Designing a minibinder for a Coccomyxa Smr domain-containing protein

The target is an Smr domain-containing protein from Coccomyxa.

Target sequence: MGQQQSTAASGGDHDHWRAEAKKHAEKRSQYFEQSQEAFKSGNKAEAKQLSDKGKQEGALMEDANKKASDAVFHEKNDGRDAHTIDLHGLYVDEAVKRARQAVQQAKREGKDYLVIIVGKGNHSKDHVAKIKPAIEQLAREEHLNMIPNKPNPGCLYVVLEGEGRVMGGVSSFFQRLLGFCKCG

Starting binder sequence: SEDAEFEAKLMHNRLEIEIVKVKEAGGDVRKFQRDLREFLEFAKKNKIPPERAKAKLEEFRAALQ

Predicted structure:
């Protein structure tokens, strides 16, 4: 079996696609700058062509970032315990999307709980916004029963026991918990 | 005018670049992007003059920092 970079290529696939996205982001920025220069020079047709090229590079950047997101998500989660999802390495919007999908799927499968691994910030300095607060906000917006720092710091424990049932005398509370995903 | 509309589109394009930078730094840009999209749709539907659109886009840019 030859040199496989394959496991490093799993982390390398993510790094490759983030690097590709960055290349497209730089080209996008260059095209928009050139578009502005062409516009100032009175070359309006050229300015439009360059603006369109910038938008095309933006689409390629988004596609590369989606591939990066998929690669890291599968690397972290393939073969993982069915009650745990790891969101390390994702941008905040990617992590929120995956968390929402995982909760909906766990409810459909009848699971009693889900553990969401969001990290402790050890991948770098604190970012302007972090995955953990965004997932906590998702929980508030979706009326999910969530216990932060369980089983450990860097995790969020989502209680799903009792989801999908209508509780007569306490229905207002549980209806808020179920209001968006009743049939899920 | 066509020139003012192009300038507003250029401001929007540059704002999108800054949004990506915030996202790459770990920022949560979801609400900001939704609000911006809603403004742009409102501006198109109501034919907001490009000068007012530019002013509003500058407000978005300032709030992003």

All structures and binding changes here are computed predictions, not laboratory measurements.

1. If the binder carried Asp3Trp + Glu16Asp, would its predicted binding get stronger? No, it would weaken greatly. In the starting design, binder Asp3 rests against target Phe39 and forms a salt bridge with target Lys44, while binder Glu16 only grazes target Arg28. The variant cannot be placed reliably on the target. Losing the charge that pairs with Lys44 may contribute, but the two substitutions are not tested separately.

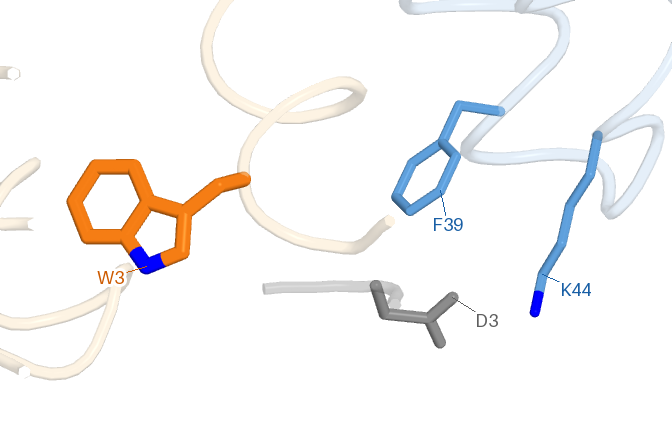
Asp3Trp is overlaid on the earlier pose, with the old side chain gray, the new one orange, and target Phe39 and Lys44 blue. Dashes in these pictures mark polar contacts in a single prediction; the discussion ignores those that don't recur across predictions.

2. Does Arg14Phe make the modelled association less stable? Yes, far less stable. Binder Arg14, on the first helix, only brushes target Gln36, yet with phenylalanine there is no dependable binding arrangement. That slight contact does not explain so large a loss.

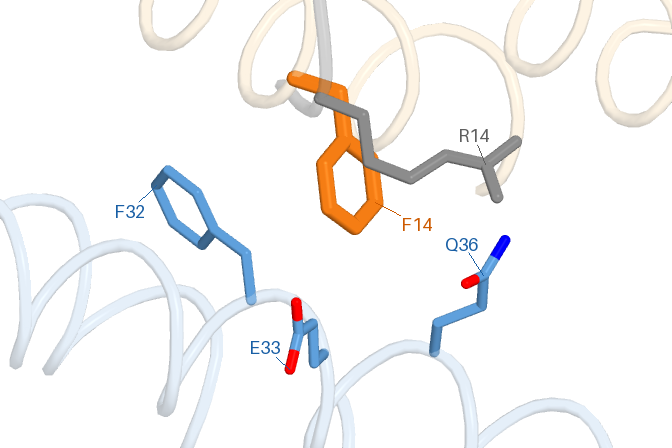
Arg14Phe is shown with target Phe32, Glu33 and Gln36.

3. How would you characterise the impact of Ile17Lys on the bound state? The predicted bound state is strongly destabilised. Binder Ile17 lies against target Ser29 and Phe32, whereas the lysine variant's placement is uncertain. A charged side chain probably suits this partly aromatic patch less well than a hydrophobic one.

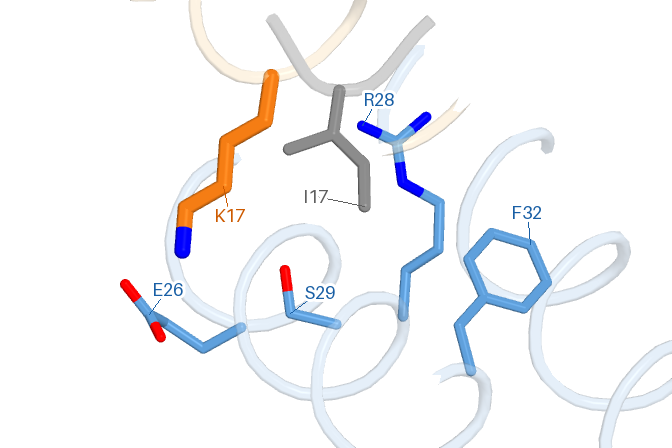
Ile17Lys is shown with target Glu26, Arg28, Ser29 and Phe32.

4. Does Gly26Tyr give better affinity than the best design so far, still the starting sequence? No, predicted affinity is much poorer. Gly26 sits in the loop after the binder's first helix, just touching target Val92, His127 and Lys130. No convincing complex emerges with tyrosine, perhaps because the loop needs glycine's small size or backbone freedom.

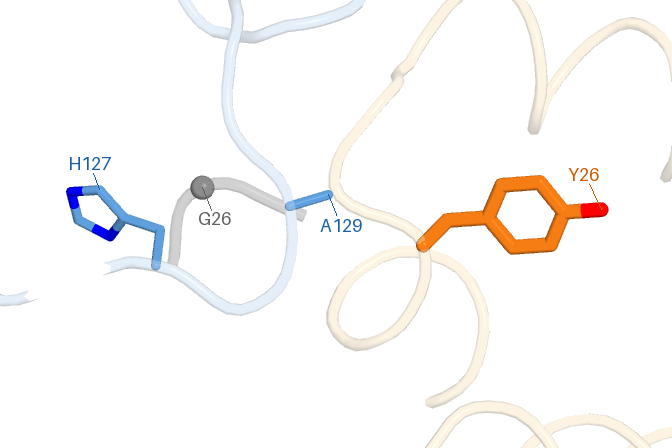
Gly26Tyr is overlaid on the earlier pose beside target His127 and Ala129.

5. Would Gly26Lys strengthen binding? No, predicted binding weakens sharply. Lysine replaces glycine's light contacts with no lasting contact of its own, and the binder shifts. Its Phe6 and Leu10 gain contact with target Lys48 and Phe39, respectively, but its Asp28 leaves target Val92 and its Arg30 leaves target Asp93 and Val96. Two quite different replacements faring badly suggests that glycine itself matters.

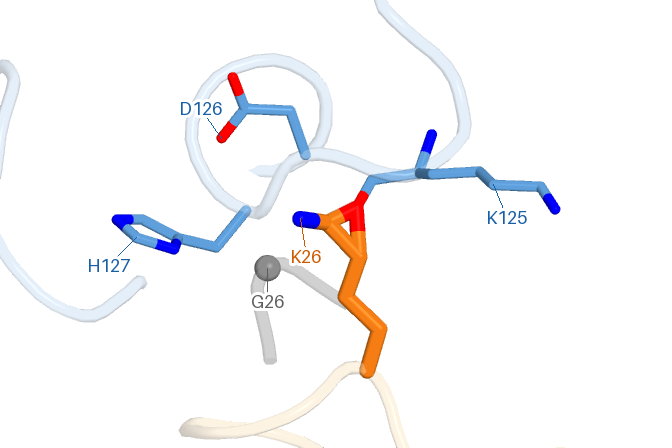
Gly26Lys is shown near target Lys125, Asp126 and His127, with the old binder overlaid on the new pose.

6. Does Leu10Val + Glu24Lys make the association less stable? Yes, it is predicted to be less stable. Binder Val10 keeps leucine's contact with target Gln36, and binder Lys24 settles against target Tyr91, which glutamate only skimmed. Binder Phe6 also reaches Gln36, but binder Asp3 loses its salt bridge to target Lys44. That loss, or valine's shorter reach, may outweigh the gains, though neither substitution can be singled out.

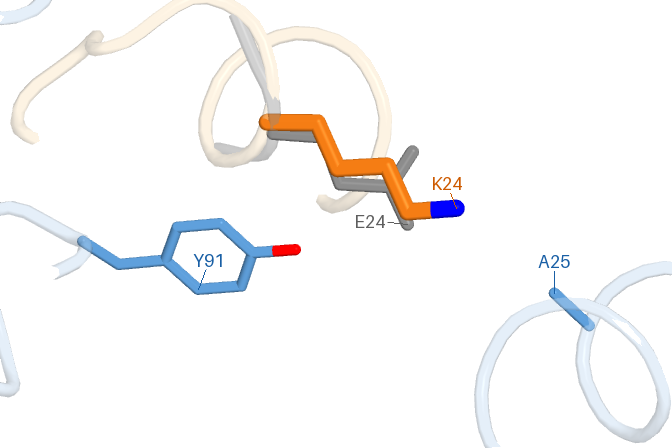
Glu24Lys is shown with target Ala25 and Tyr91.

7. What does Lys23Arg do to the bound state? The modelled bound state is stabilised. Binder Lys23 leans on target Tyr91 and pairs with target Asp93. Arginine keeps both interactions and adds salt bridges to target Glu62 and Glu94, plausibly because its broad guanidinium group can engage neighbouring carboxylates together. Further along the helix, binder Phe6 gains contact with target Lys48, and binder Leu10 with target Phe39. This becomes the best design so far, and Arg23 is carried forward.

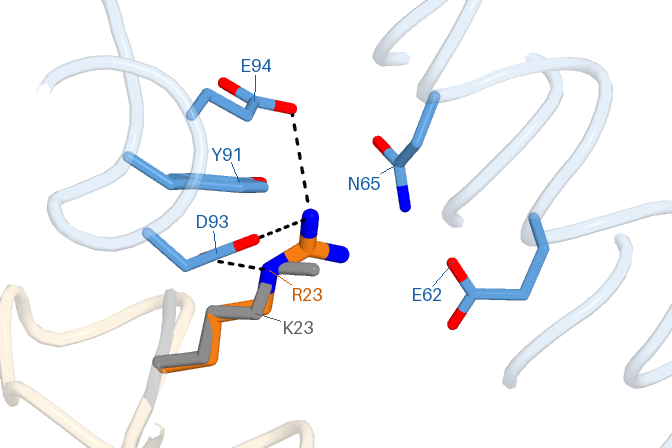
Lys23Arg is shown with target Glu62, Asn65, Tyr91, Asp93 and Glu94.

8. With binder Arg23 in place, does Ile17Lys give better affinity than the best design so far? No, computed affinity is far poorer. The lysine still touches target Ser29 and now hydrogen-bonds to it, but loses isoleucine's contact with target Phe32. A polar bond apparently cannot make up for leaving the aromatic ring.

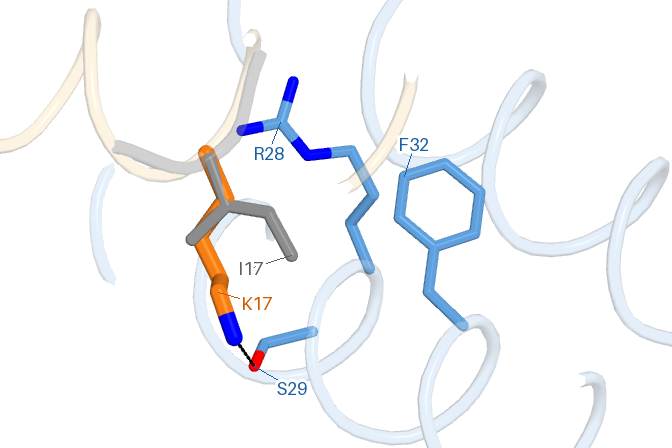
Ile17Lys is shown with target Arg28, Ser29 and Phe32.

9. If the binder carried Leu10Lys, would it bind more strongly? No, binding is expected to weaken. Binder Leu10 spans target Ser35, Gln36 and Phe39, while lysine retains only Gln36. Binder Phe6 also loses target Ala47 and Lys48, and binder Glu7 loses Phe39. Leucine's hydrophobic bulk seems to help seat this part of the helix, which would also fit the result with valine.

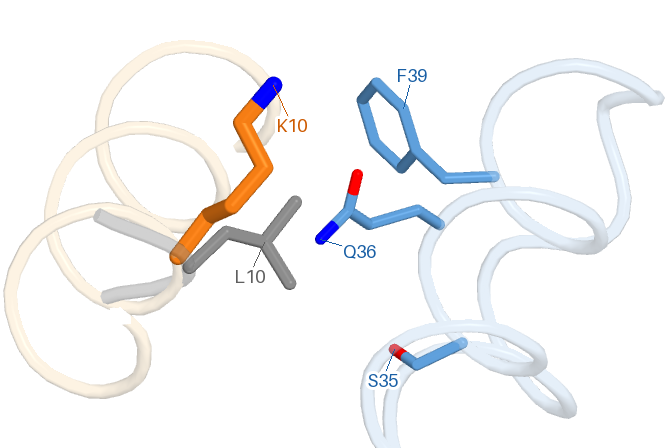
Leu10Lys is shown with target Ser35, Gln36 and Phe39.

10. Does Asp3Ile make the association less stable? Yes, predicted stability falls. Isoleucine cannot form aspartate's salt bridge to target Lys44 and scarcely reaches target Phe39. Binder Glu7 and Leu10 also lose Phe39, and binder Phe6 loses target Lys48. As the tryptophan variant hints too, the charge pair may secure this end of the helix better than added hydrophobicity does.

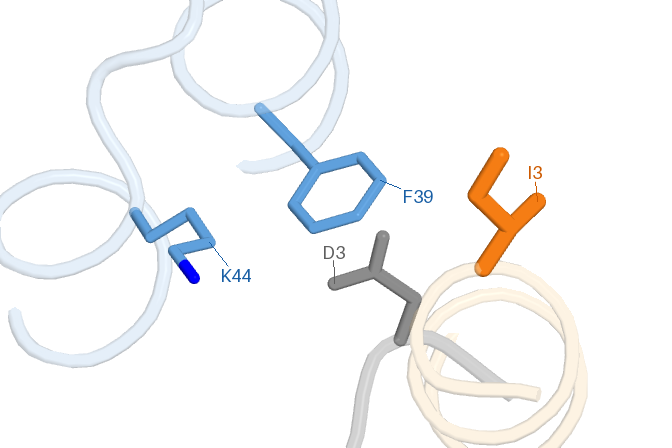
Asp3Ile is shown with target Phe39 and Lys44.

11. How does Asn13Val + Arg23Val affect the bound state? The computed bound state is greatly destabilised. Binder Asn13 lies against target Phe32 and hydrogen-bonds to target Ser51, while binder Arg23 engages target Tyr91 and the acidic cluster. The variant has no trustworthy placement. Valine's side chain offers neither hydrogen bonds nor charge, so either substitution could be responsible.

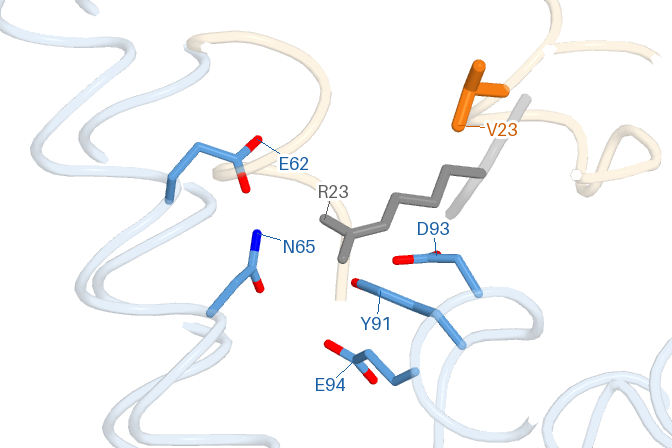
Arg23Val is overlaid on the earlier pose with target Glu62, Asn65, Tyr91, Asp93 and Glu94.

12. Does Glu16Tyr + Val20Tyr improve on the affinity of the best design so far? No, predicted affinity is poorer. Binder Tyr16, like glutamate, hardly meets target Arg28. Binder Tyr20 keeps valine's contact with target Met61 and adds target Ala25, while binder Glu24 gains a backbone hydrogen bond with target His127. These added contacts leave the decline unexplained.

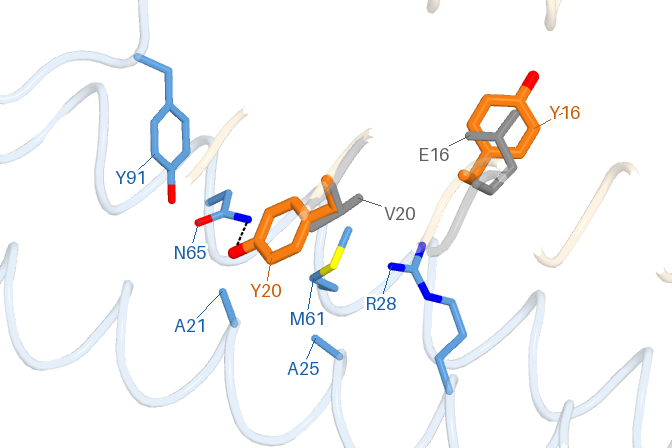
Glu16Tyr + Val20Tyr is shown with target residues including Ala25, Arg28, Met61 and Tyr91.

13. If the binder carried Lys9Glu + Ile17Leu, would its binding get stronger? Yes, it is predicted to get stronger. Binder Lys9 has no persistent partner, whereas glutamate forms salt bridges with target Lys48 and Lys55, rests against the latter, and hydrogen-bonds to target Ser51, despite the like charge of nearby target Asp52. Binder Leu17 keeps target Ser29 and Phe32 and adds target Arg28. Charge matching and closer packing may both help, but their shares are unknown. Both substitutions join Arg23 in the best design so far.

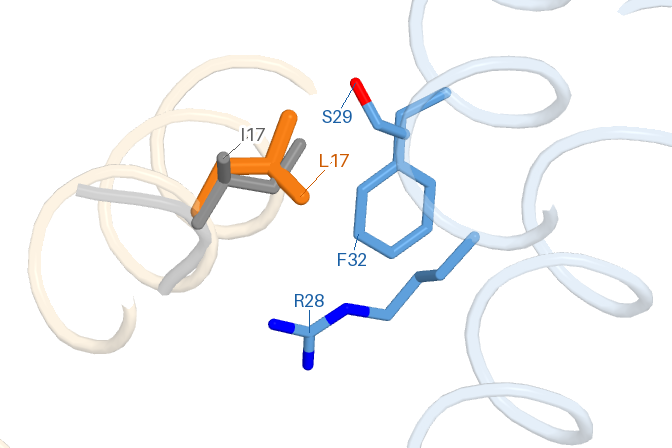
Ile17Leu is shown with target Arg28, Ser29 and Phe32.

14. Does Asn13Thr + Arg23Glu make the association less stable? Yes, the modelled association is much less stable, and its geometry is uncertain. Glutamate puts a negative charge where binder Arg23 pairs with target Asp93 and Glu94, so repulsion is a likely cause. Threonine may also disrupt binder Asn13's contacts with target Phe32 and Ser51.

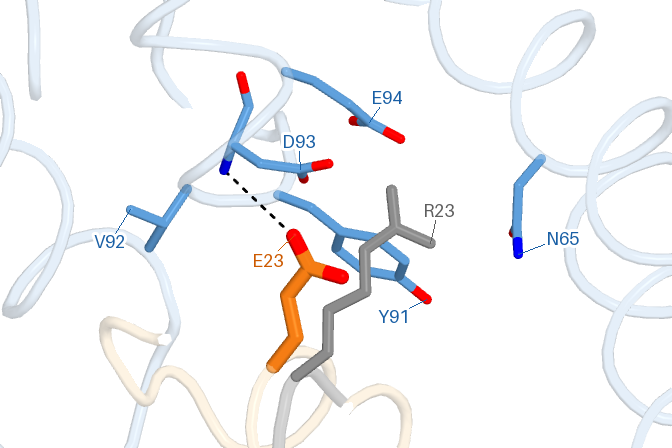
Arg23Glu is shown with target Asn65, Tyr91, Val92, Asp93 and Glu94.

15. What is the impact of Glu9Gln + Gly26Ile on the bound state? It is predicted to be severely destabilised, with no reliable arrangement of the two chains. Neutral glutamine cannot keep binder Glu9's salt bridges to target Lys48 and Lys55, and isoleucine replaces the loop glycine near target Val92, His127 and Lys130. Earlier glycine replacements suggest that the loop change could suffice, but this trial does not isolate it.

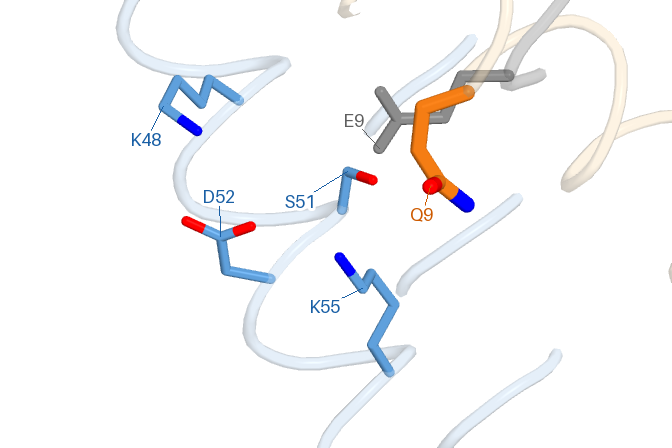
Glu9Gln is shown with target Lys48, Ser51, Asp52 and Lys55.

The best design overall carries Lys9Glu + Ile17Leu + Lys23Arg. Its interface is modelled with confidence, and it is predicted to bind far better than the starting design.

Final binder sequence: SEDAEFEAELMHNRLELEIVKVREAGGDVRKFQRDLREFLEFAKKNKIPPERAKAKLEEFRAALQ

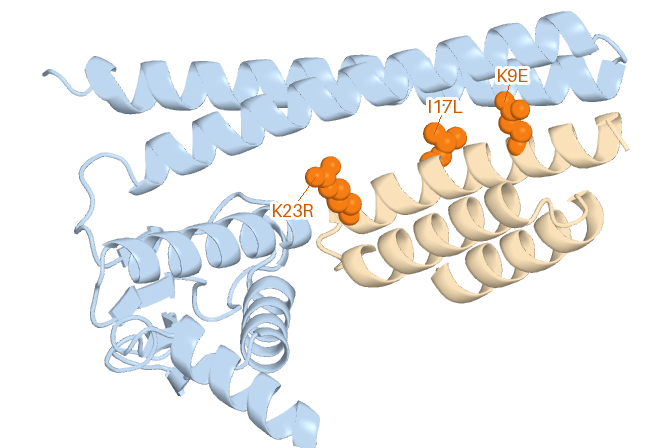
The final complex has the target in pale blue and the binder in pale orange, with the substituted side chains as orange spheres.

The predictions favor a binder whose first helix matches the target's charges: aspartate at position 3 for target Lys44, arginine at 23 for target Tyr91, Asp93 and Glu94, and probably glutamate at 9 for target Lys48 and Lys55. They also favor aliphatic side chains against the target's aromatic rings, with binder Leu10 on target Phe39 and leucine or isoleucine at 17 on target Phe32. Binder Phe6, Asn13, Val20, Asp28 and Arg30 extend the interface, although none is tested alone.

The predictions argue against lysine at binder position 10 or 17, a hydrophobic residue at 3, and bulky replacements for Gly26. On the less certain evidence of paired substitutions, they also disfavor removing or reversing the charge at 23, replacing Asn13, and placing tyrosines at 16 and 20.